The surface covered by this nanobody lay mainly along the N-terminal strand of the target, a DUF6538 domain-containing protein from the Brucella/Ochrobactrum group, and took in parts of a second strand and a helix. All structures were computed, and every change in binding described here was predicted rather than measured.

Target sequence: MGLTLKYVQKTAAGTFRYHRRVPDDLRTFVGKRELTEFLGTTERQVGVRYVKIHGKFEKILKDALLKSKGATNVPKSDLSCRL

Starting nanobody: EVQLVESGGGLVQPGGSLRLSCAASGFTFSDSSMSWVRQAPGKGLEWIGRIDKGGNTEYNPSLKSLVTISRDNSKNTLYLQMNSLRAEDTATYYCARWVYEEDDEDGDEGVIHIYWGQGTTVTVSS

The two are predicted to dock like this:
Amino acid sequence: MGLTLKYVQKTAAGTFRYHRRVPDDLRTFVGKRELTEFLGTTERQVGVRYVKIHGKFEKILKDALLKSKGATNVPKSDLSCRL
Amino acid sequence: EVQLVESGGGLVQPGGSLRLSCAASGFTFSDSSMSWVRQAPGKGLEWIGRIDKGGNTEYNPSLKSLVTISRDNSKNTLYLQMNSLRAEDTATYYCARWVYEEDDEDGDEGVIHIYWGQGTTVTVSS
Repeated sequence: MGLTLKYVQKTAAGTFRYHRRVPDDLRTFVGKRELTEFLGTTERQVGVRYVKIHGKFEKILKDALLKSKGATNVPKSDLSCRL
Repeated sequence: EVQLVESGGGLVQPGGSLRLSCAASGFTFSDSSMSWVRQAPGKGLEWIGRIDKGGNTEYNPSLKSLVTISRDNSKNTLYLQMNSLRAEDTATYYCARWVYEEDDEDGDEGVIHIYWGQGTTVTVSS
């Protein structure tokens, strides 16, 4: 059986960080090009921290996606949202 | 293909001891870092500890006095020795292999693959 933890970068110093590119169409709503955060230096630290950090960034991207849908559902030159 | 088969579980009385085994195949065991985790009924996964290829161990501080992880590379086998068992140690125990794989496409993302077996159940009861 298996589980995959995505968006993990091993640094040159041998530590791990969460590293995820923000989709181009969401960057203006997130305000960043990348979502990054230290995960730890050991398996234990990564395992403890990953779920919380991944969940936080998933929420950030979900919220940005909802904002982008509001902008695309208002067909006006300014970004007035009716929904 | 990676296979991990845990064994040695069963019914044990409080205060007793038990050694679990994990038979590994489908990868170079001697080059791998290996871990033990457990899941008590109705609870999430709890990390027990790990052993690297050099035999260095790290343990969950709350379990450190109760467990010892060892490996026998000639048998491709990982062990978990548990002592002074209590009812709260009742769980399914899994051995796990932790693999980091870098994404070559952009060079800025990677993945961790975690493999585990079907588990072996330990029940601590009088």

Residues were numbered sequentially along each chain, not by an antibody scheme. In the starting model, binder residues Gly110, Ile112 and Ile114 of CDR3 and Trp116 of the framework paired backbone to backbone with the target between Met1 and Val8. Binder Trp98 and Trp47 lay against the helix. Each round was built on and compared with the best design so far, called the reference.

In round 1, the CDR3 mutation Gly110Ser reduced predicted binding. The glycine had formed backbone hydrogen bonds with target Tyr7 and Val8, whereas the serine variant could not be placed reliably. An added side chain may have disturbed the pairing in this version of the loop, and glycine was retained.

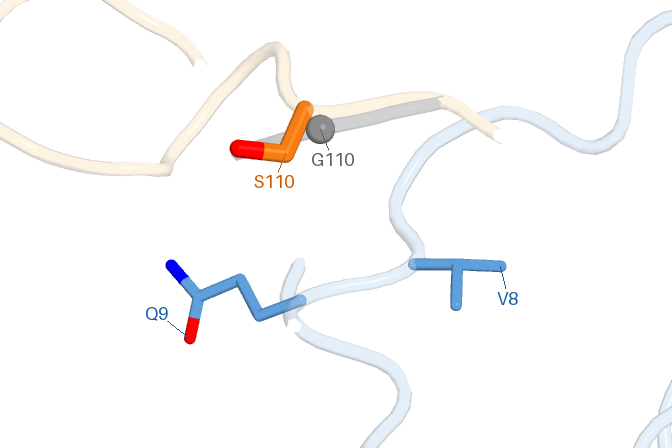
Gly110Ser near target Val8 and Gln9, with the old side chain in gray, the new one in orange and target residues in blue. These views use one predicted model apiece and draw its polar contacts as dashes; the discussion ignores those that don't recur across predictions.

Round 2 introduced Asp108Gly, also in CDR3, and predicted binding was essentially unchanged. The backbone at this position exchanged a hydrogen bond to target His19 for one to Gln9. Neither required a side chain, which suggested that the carboxylate contributed little. The mutation was not kept.

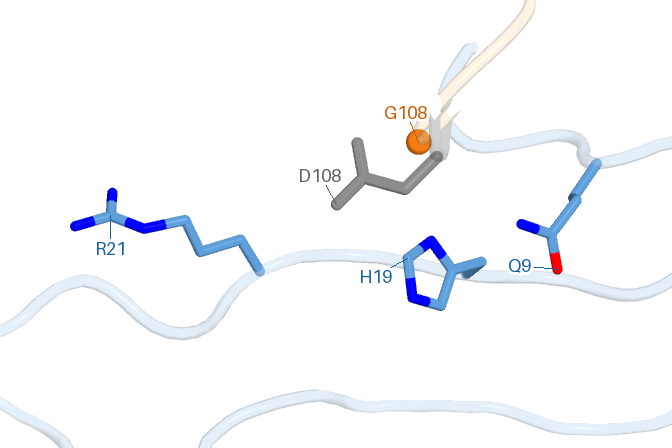
Asp108Gly with target Gln9, His19 and Arg21.

With Gly110Arg, round 3 came out far behind in the prediction. In place of the glycine's pairing with target Tyr7 and Val8, there was no dependable binding arrangement. A long, charged side chain was probably hard to accommodate where the two backbones met, and it was discarded.

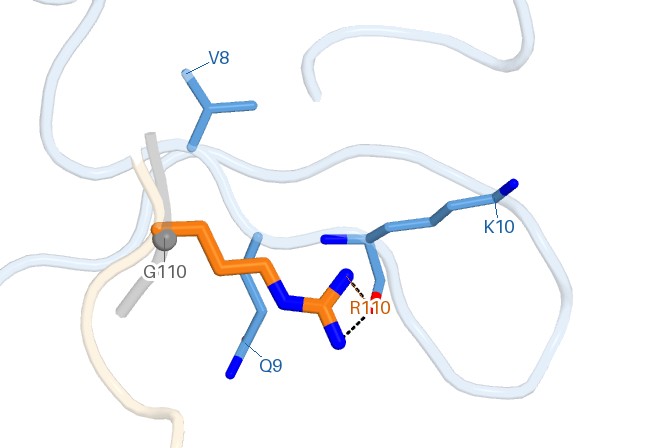
Gly110Arg with target Val8, Gln9 and Lys10.

Round 4 combined Gly107Ser and Asp108Phe in CDR3, leaving predicted binding about the same. Ser107 grazed target Gln9, where the glycine had made no lasting contact. Phe108 rested against target Gln9 and His19, replacing the backbone hydrogen bond to His19. Laying a ring on these polar residues brought the pair no evident advantage, and neither mutation was kept.

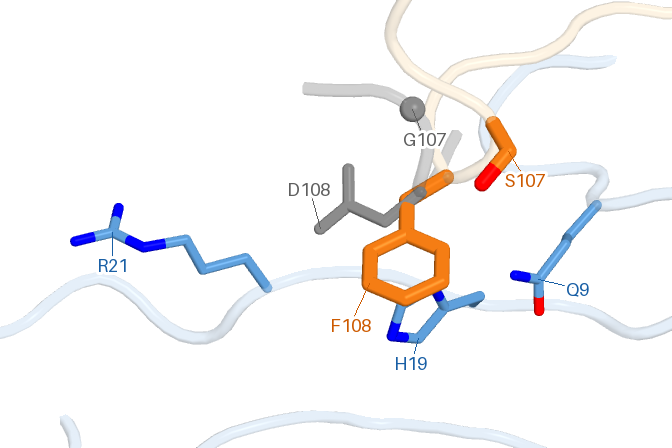
Gly107Ser and Asp108Phe with target Gln9, His19 and Arg21.

The CDR2 mutation Glu58Tyr, in round 5, came out level with the reference in the prediction. The glutamate had only brushed target Thr42, and the tyrosine found no consistent partner, as might be expected at the rim of an interface. The reference stood.

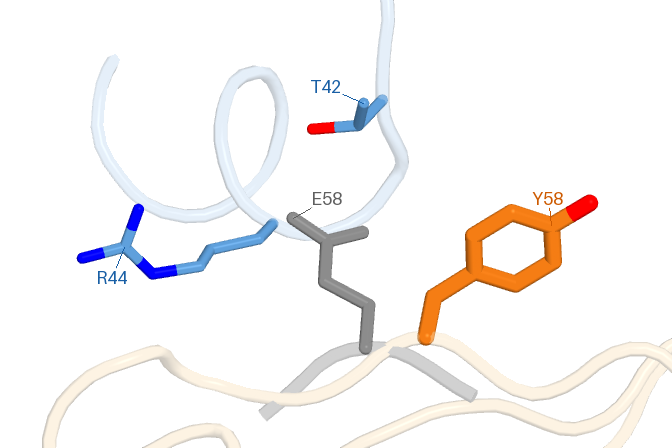
Glu58Tyr with target Thr42 and Arg44.

Round 6 paired Ser33Arg in CDR1 with Asp108Tyr, and predicted binding hardly moved. Unlike the serine, Arg33 reached target Glu43, although the contact was packing rather than a salt bridge. Tyr108 lost the backbone hydrogen bond to target His19 and made no stable contact. The effects may have cancelled or both been small, and the starting design remained the reference.

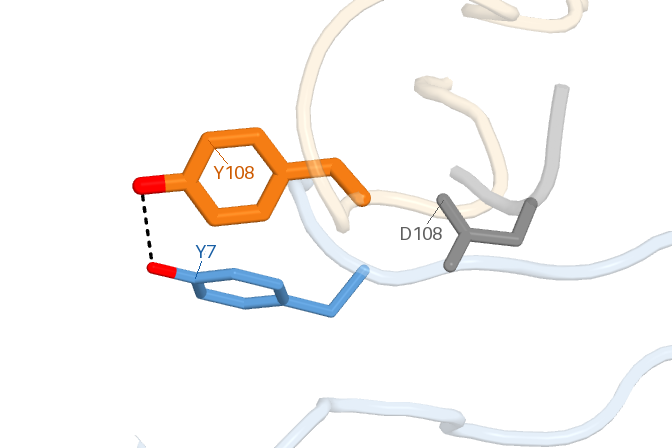
Asp108Tyr with target Tyr7, the old binder superimposed on the new pose.

In round 7, Val111Ser in CDR3 improved predicted binding. The valine had packed against target Thr4 and Lys6, while the serine made only glancing contact with Thr4, Leu5, Lys6 and Val8. Binder Glu109 also lost its packing against target Tyr7. These lighter contacts did not explain the gain, though a small polar residue may have suited the threonine and lysine beside it better than a hydrophobic one. This variant became the reference.

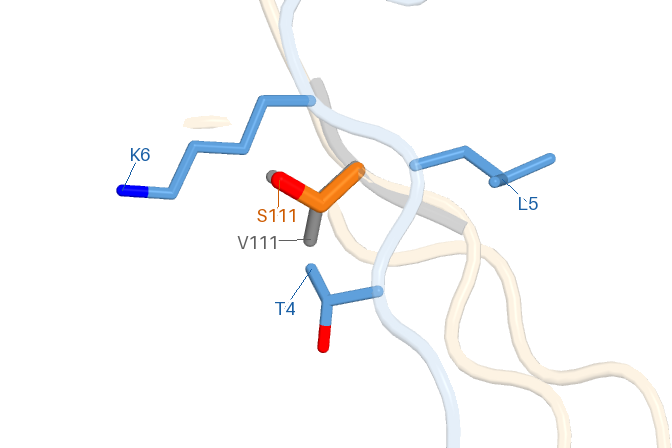
Val111Ser with target Thr4, Leu5 and Lys6.

Round 8 tested Glu109Leu in CDR3, with no appreciable change in predicted binding. The glutamate's hydrogen bond to the backbone of target Arg21 gave way to leucine packing against His19. Binder Tyr100 gained a hydrogen bond to the backbone of target Val8 and contact with Phe16, while binder Asp108 lost its backbone bond to target His19. The exchanges apparently balanced, and Glu109 stayed.

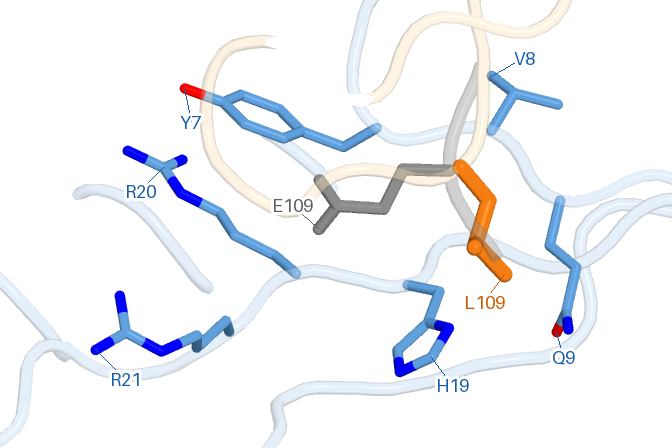
Glu109Leu with target Tyr7 to Gln9 and His19 to Arg21.

Ile112Leu and Ile114Phe, made together in round 9, came out ahead in the prediction. The two positions kept their backbone bonds to target Leu5 and Leu3, respectively. Leu112 still packed against target Leu5 and Val8, but exchanged Phe16 for Glu43 and Val46 on the helix, while Phe114 gave up the isoleucine's contact with Leu5. Binder Trp98 gained contacts with target Leu5 and Gly47, and binder Tyr100 shifted its packing from target Val8 to Gln9. Leucine branches farther from the backbone than isoleucine, which may have helped it bridge strand and helix, but neither mutation could be credited alone. Both were carried forward alongside Ser111.

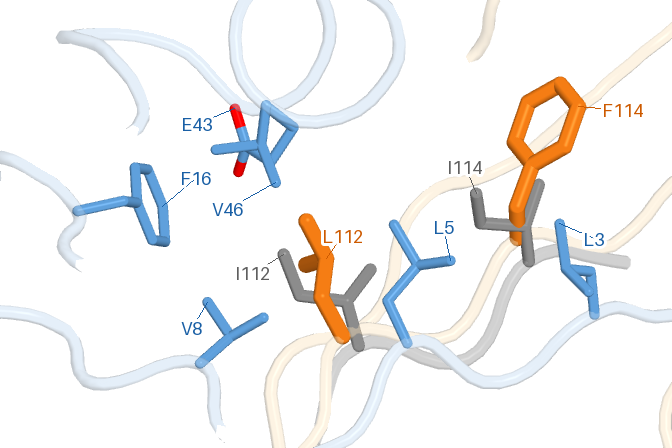
Ile112Leu and Ile114Phe with target Leu3, Leu5, Val8, Phe16, Glu43 and Val46.

Round 10 made the CDR3 mutation Trp98His, and predicted binding was reduced. The tryptophan had spanned target Leu5, Glu43 and Gly47, of which histidine reached only Glu43. Binder Phe114 picked up contact with target Leu5, but this apparently could not make up for a smaller, more polar ring at position 98. Tryptophan was retained.

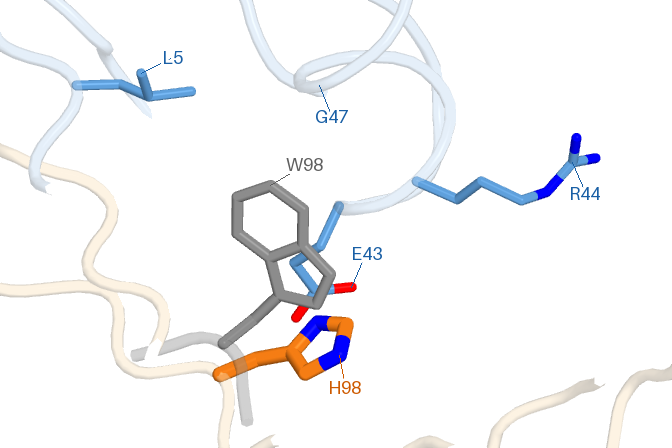
Trp98His with target Leu5, Glu43, Arg44 and Gly47.

In round 11, Tyr100Glu with Glu109Leu sharply reduced predicted binding. In the reference, Tyr100 had lain against target Gln9 and Lys10 and hydrogen-bonded to the Lys10 backbone, and Glu109 had bonded to the backbone of target Arg21. The double mutant gave no trustworthy model of the complex and was dropped. Because Glu109Leu alone had been neutral, albeit in an earlier reference, replacing the aromatic ring with a short acidic side chain was the likelier cause.

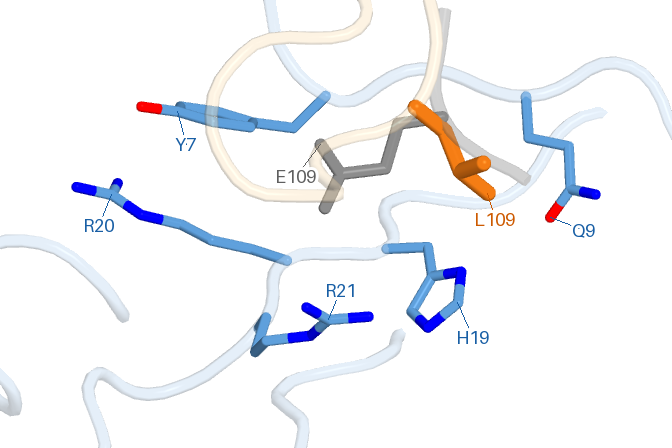
Glu109Leu with target Tyr7, Gln9, His19, Arg20 and Arg21.

Trp98Lys left the design of round 12 far behind in the prediction. The indole had covered target Leu5, Glu43 and Gly47, whereas with lysine the binder's position was uncertain. Although lysine could in principle pair with Glu43, this result and the histidine variant both suggested that the site called for a broad packing surface. The reference was kept.

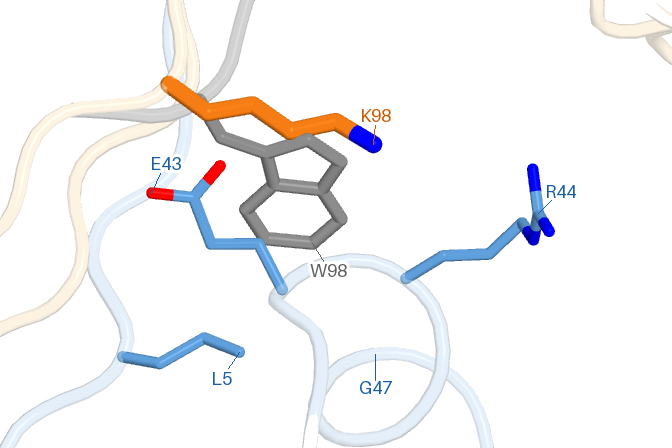
Trp98Lys with target Leu5, Glu43, Arg44 and Gly47.

Round 13 brought together Asp108Leu and Leu112Asn, and predicted binding fell steeply. Asp108 had made a backbone hydrogen bond to target Gln9, and Leu112 had sat among target Leu5, Val8, Glu43 and Val46. No reliable contacts could be assigned to the variant, which was set aside. Since position 108 had tolerated several replacements, the more probable fault was a polar amide at the largely hydrophobic site of residue 112.

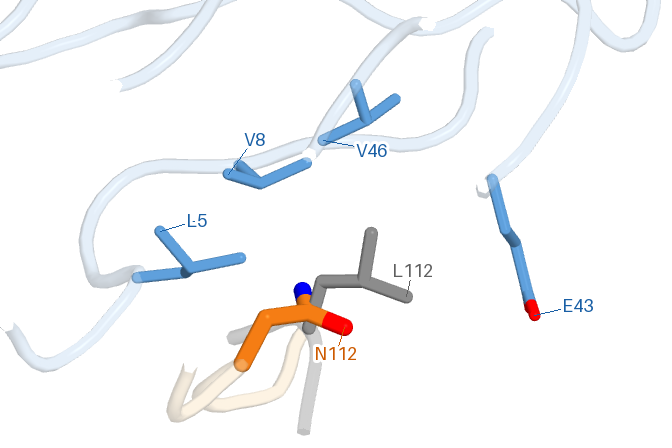
Leu112Asn with target Leu5, Val8, Glu43 and Val46.

In round 14, Leu112Ile and Phe114Thr came out far behind in the prediction and were not adopted. Backbone pairing survived at both positions, and Thr114 added a hydrogen bond to the backbone of target Leu3. However, Ile112 packed only against target Leu5 and Val8, losing the helix. Binder Trp98 traded target Leu5 and Gly47 for Phe16, and binder Ser35 gained a hydrogen bond to target Glu43. Much of the packing acquired in round 9 was thus undone, and the new polar contacts seemed a poor substitute, though the share of each mutation was unresolved.

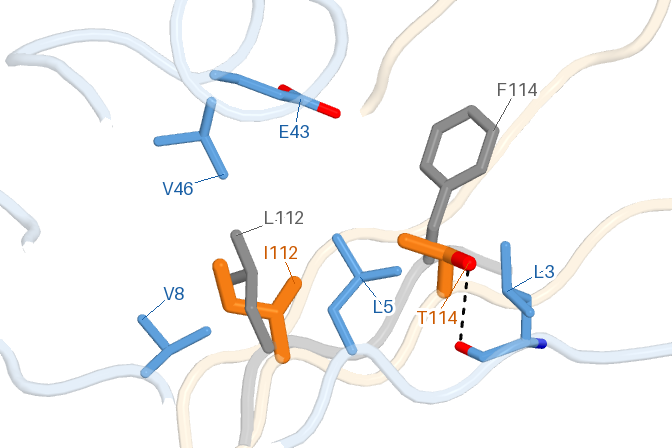
Leu112Ile and Phe114Thr with target Leu3, Leu5, Val8, Glu43 and Val46.

Round 15 applied Gly110Ser to the current reference, and predicted binding was improved. The serine preserved the glycine's backbone bonds with target Tyr7 and Val8. Nearby, binder Asp106 gained a salt bridge with target Arg21, and binder Asp108 took over from Glu109 in hydrogen-bonding to that arginine's backbone. The same mutation had been unfavorable in round 1, so the intervening changes at positions 111, 112 and 114 had presumably let the loop accommodate it. Ser110 joined the reference.

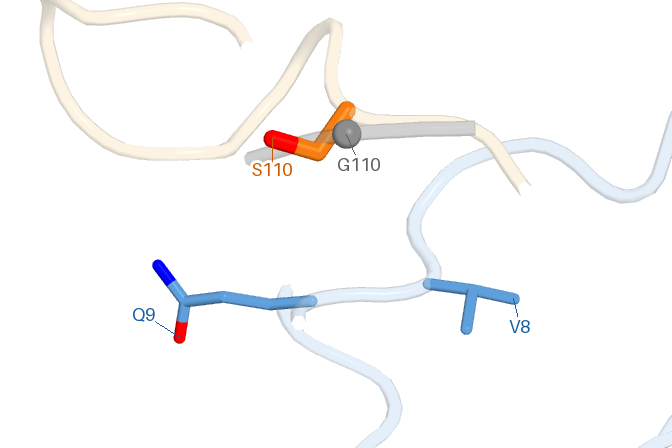
Gly110Ser with target Val8 and Gln9.

Asp108His, in round 16, left predicted binding about where it was. The aspartate had packed against target Arg21 and bonded to its backbone. Histidine instead hydrogen-bonded to target His19 and Glu34 and packed against all three residues, but binder Asp106 lost its salt bridge to Arg21. That loss may have offset the added contacts, and aspartate was retained.

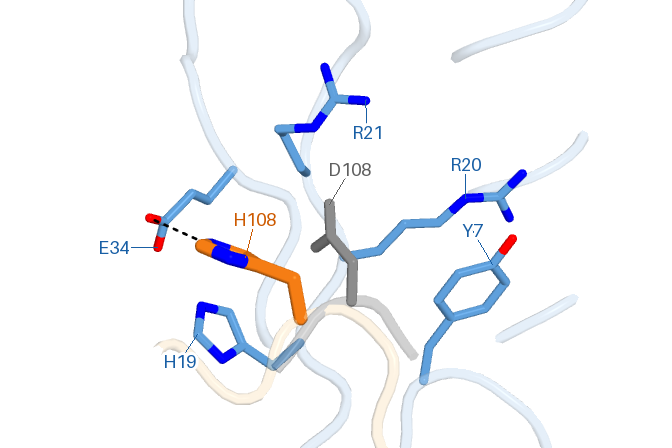
Asp108His with target Tyr7, His19, Arg20, Arg21 and Glu34.

Round 17 combined Leu112Val and His113Leu in CDR3, greatly reducing predicted binding. Leu112 had paired with the backbone of target Leu5 and contacted Val8, Glu43 and Val46, while His113 had both packed against and hydrogen-bonded to target Thr4. The variant could not be positioned with any certainty and was rejected. Valine may have been too short to reach the helix, and a leucine side chain cannot form hydrogen bonds, so either mutation could have been responsible.

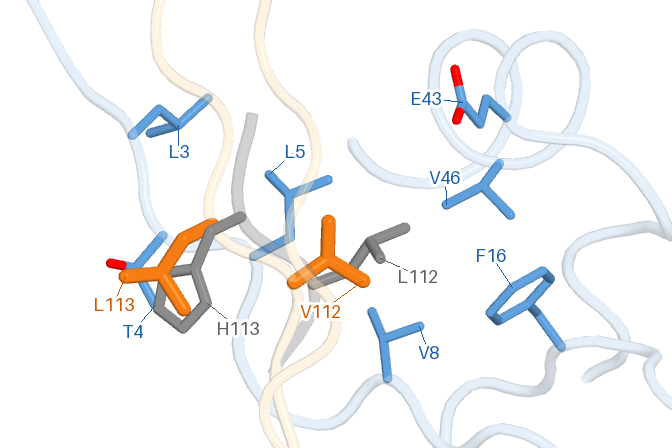
Leu112Val and His113Leu with target Leu3 to Leu5, Val8, Phe16, Glu43 and Val46.

The best design overall was that of round 15, carrying Gly110Ser, Val111Ser, Ile112Leu and Ile114Phe. It came out far ahead of the starting nanobody in the prediction, and its interface was modelled with moderate confidence.

Final nanobody: EVQLVESGGGLVQPGGSLRLSCAASGFTFSDSSMSWVRQAPGKGLEWIGRIDKGGNTEYNPSLKSLVTISRDNSKNTLYLQMNSLRAEDTATYYCARWVYEEDDEDGDESSLHFYWGQGTTVTVSS

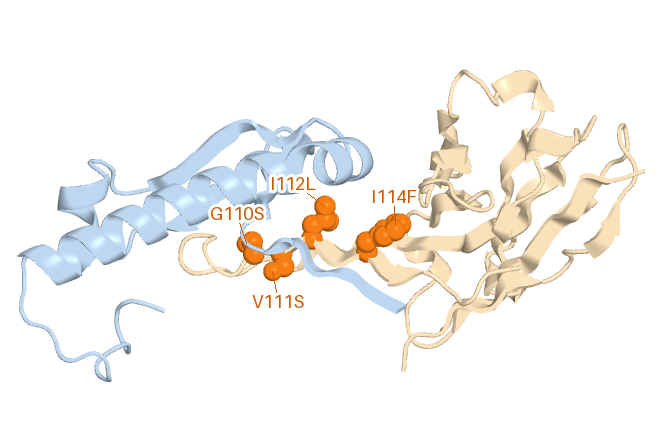
The whole final complex, with the target in pale blue, the binder in pale orange and the side chains that differ from the start as orange spheres.

Taken together, the predictions favored a binder whose residues 110, 112, 114 and 116 paired backbone to backbone with the target's N-terminal strand, and whose hydrophobic side chains bridged that strand and the helix. The preferred binder residues were a broad tryptophan at 98, leucine at 112 together with phenylalanine at 114, and a small polar serine at 111. Serine at 110 was favored only once the neighboring mutations were present, and came with a salt bridge from binder Asp106 to target Arg21. Binder Tyr100, against target Gln9 and Lys10, and binder His113, against target Thr4, appeared worth keeping, although each was replaced only in a double mutant. Binder positions 58, 107, 108 and 109 seemed tolerant but offered no gain. The predictions argued against arginine at 110, histidine or lysine at 98 and, on the evidence of paired mutations, an acidic residue at 100 or smaller or polar side chains at 112 and 114.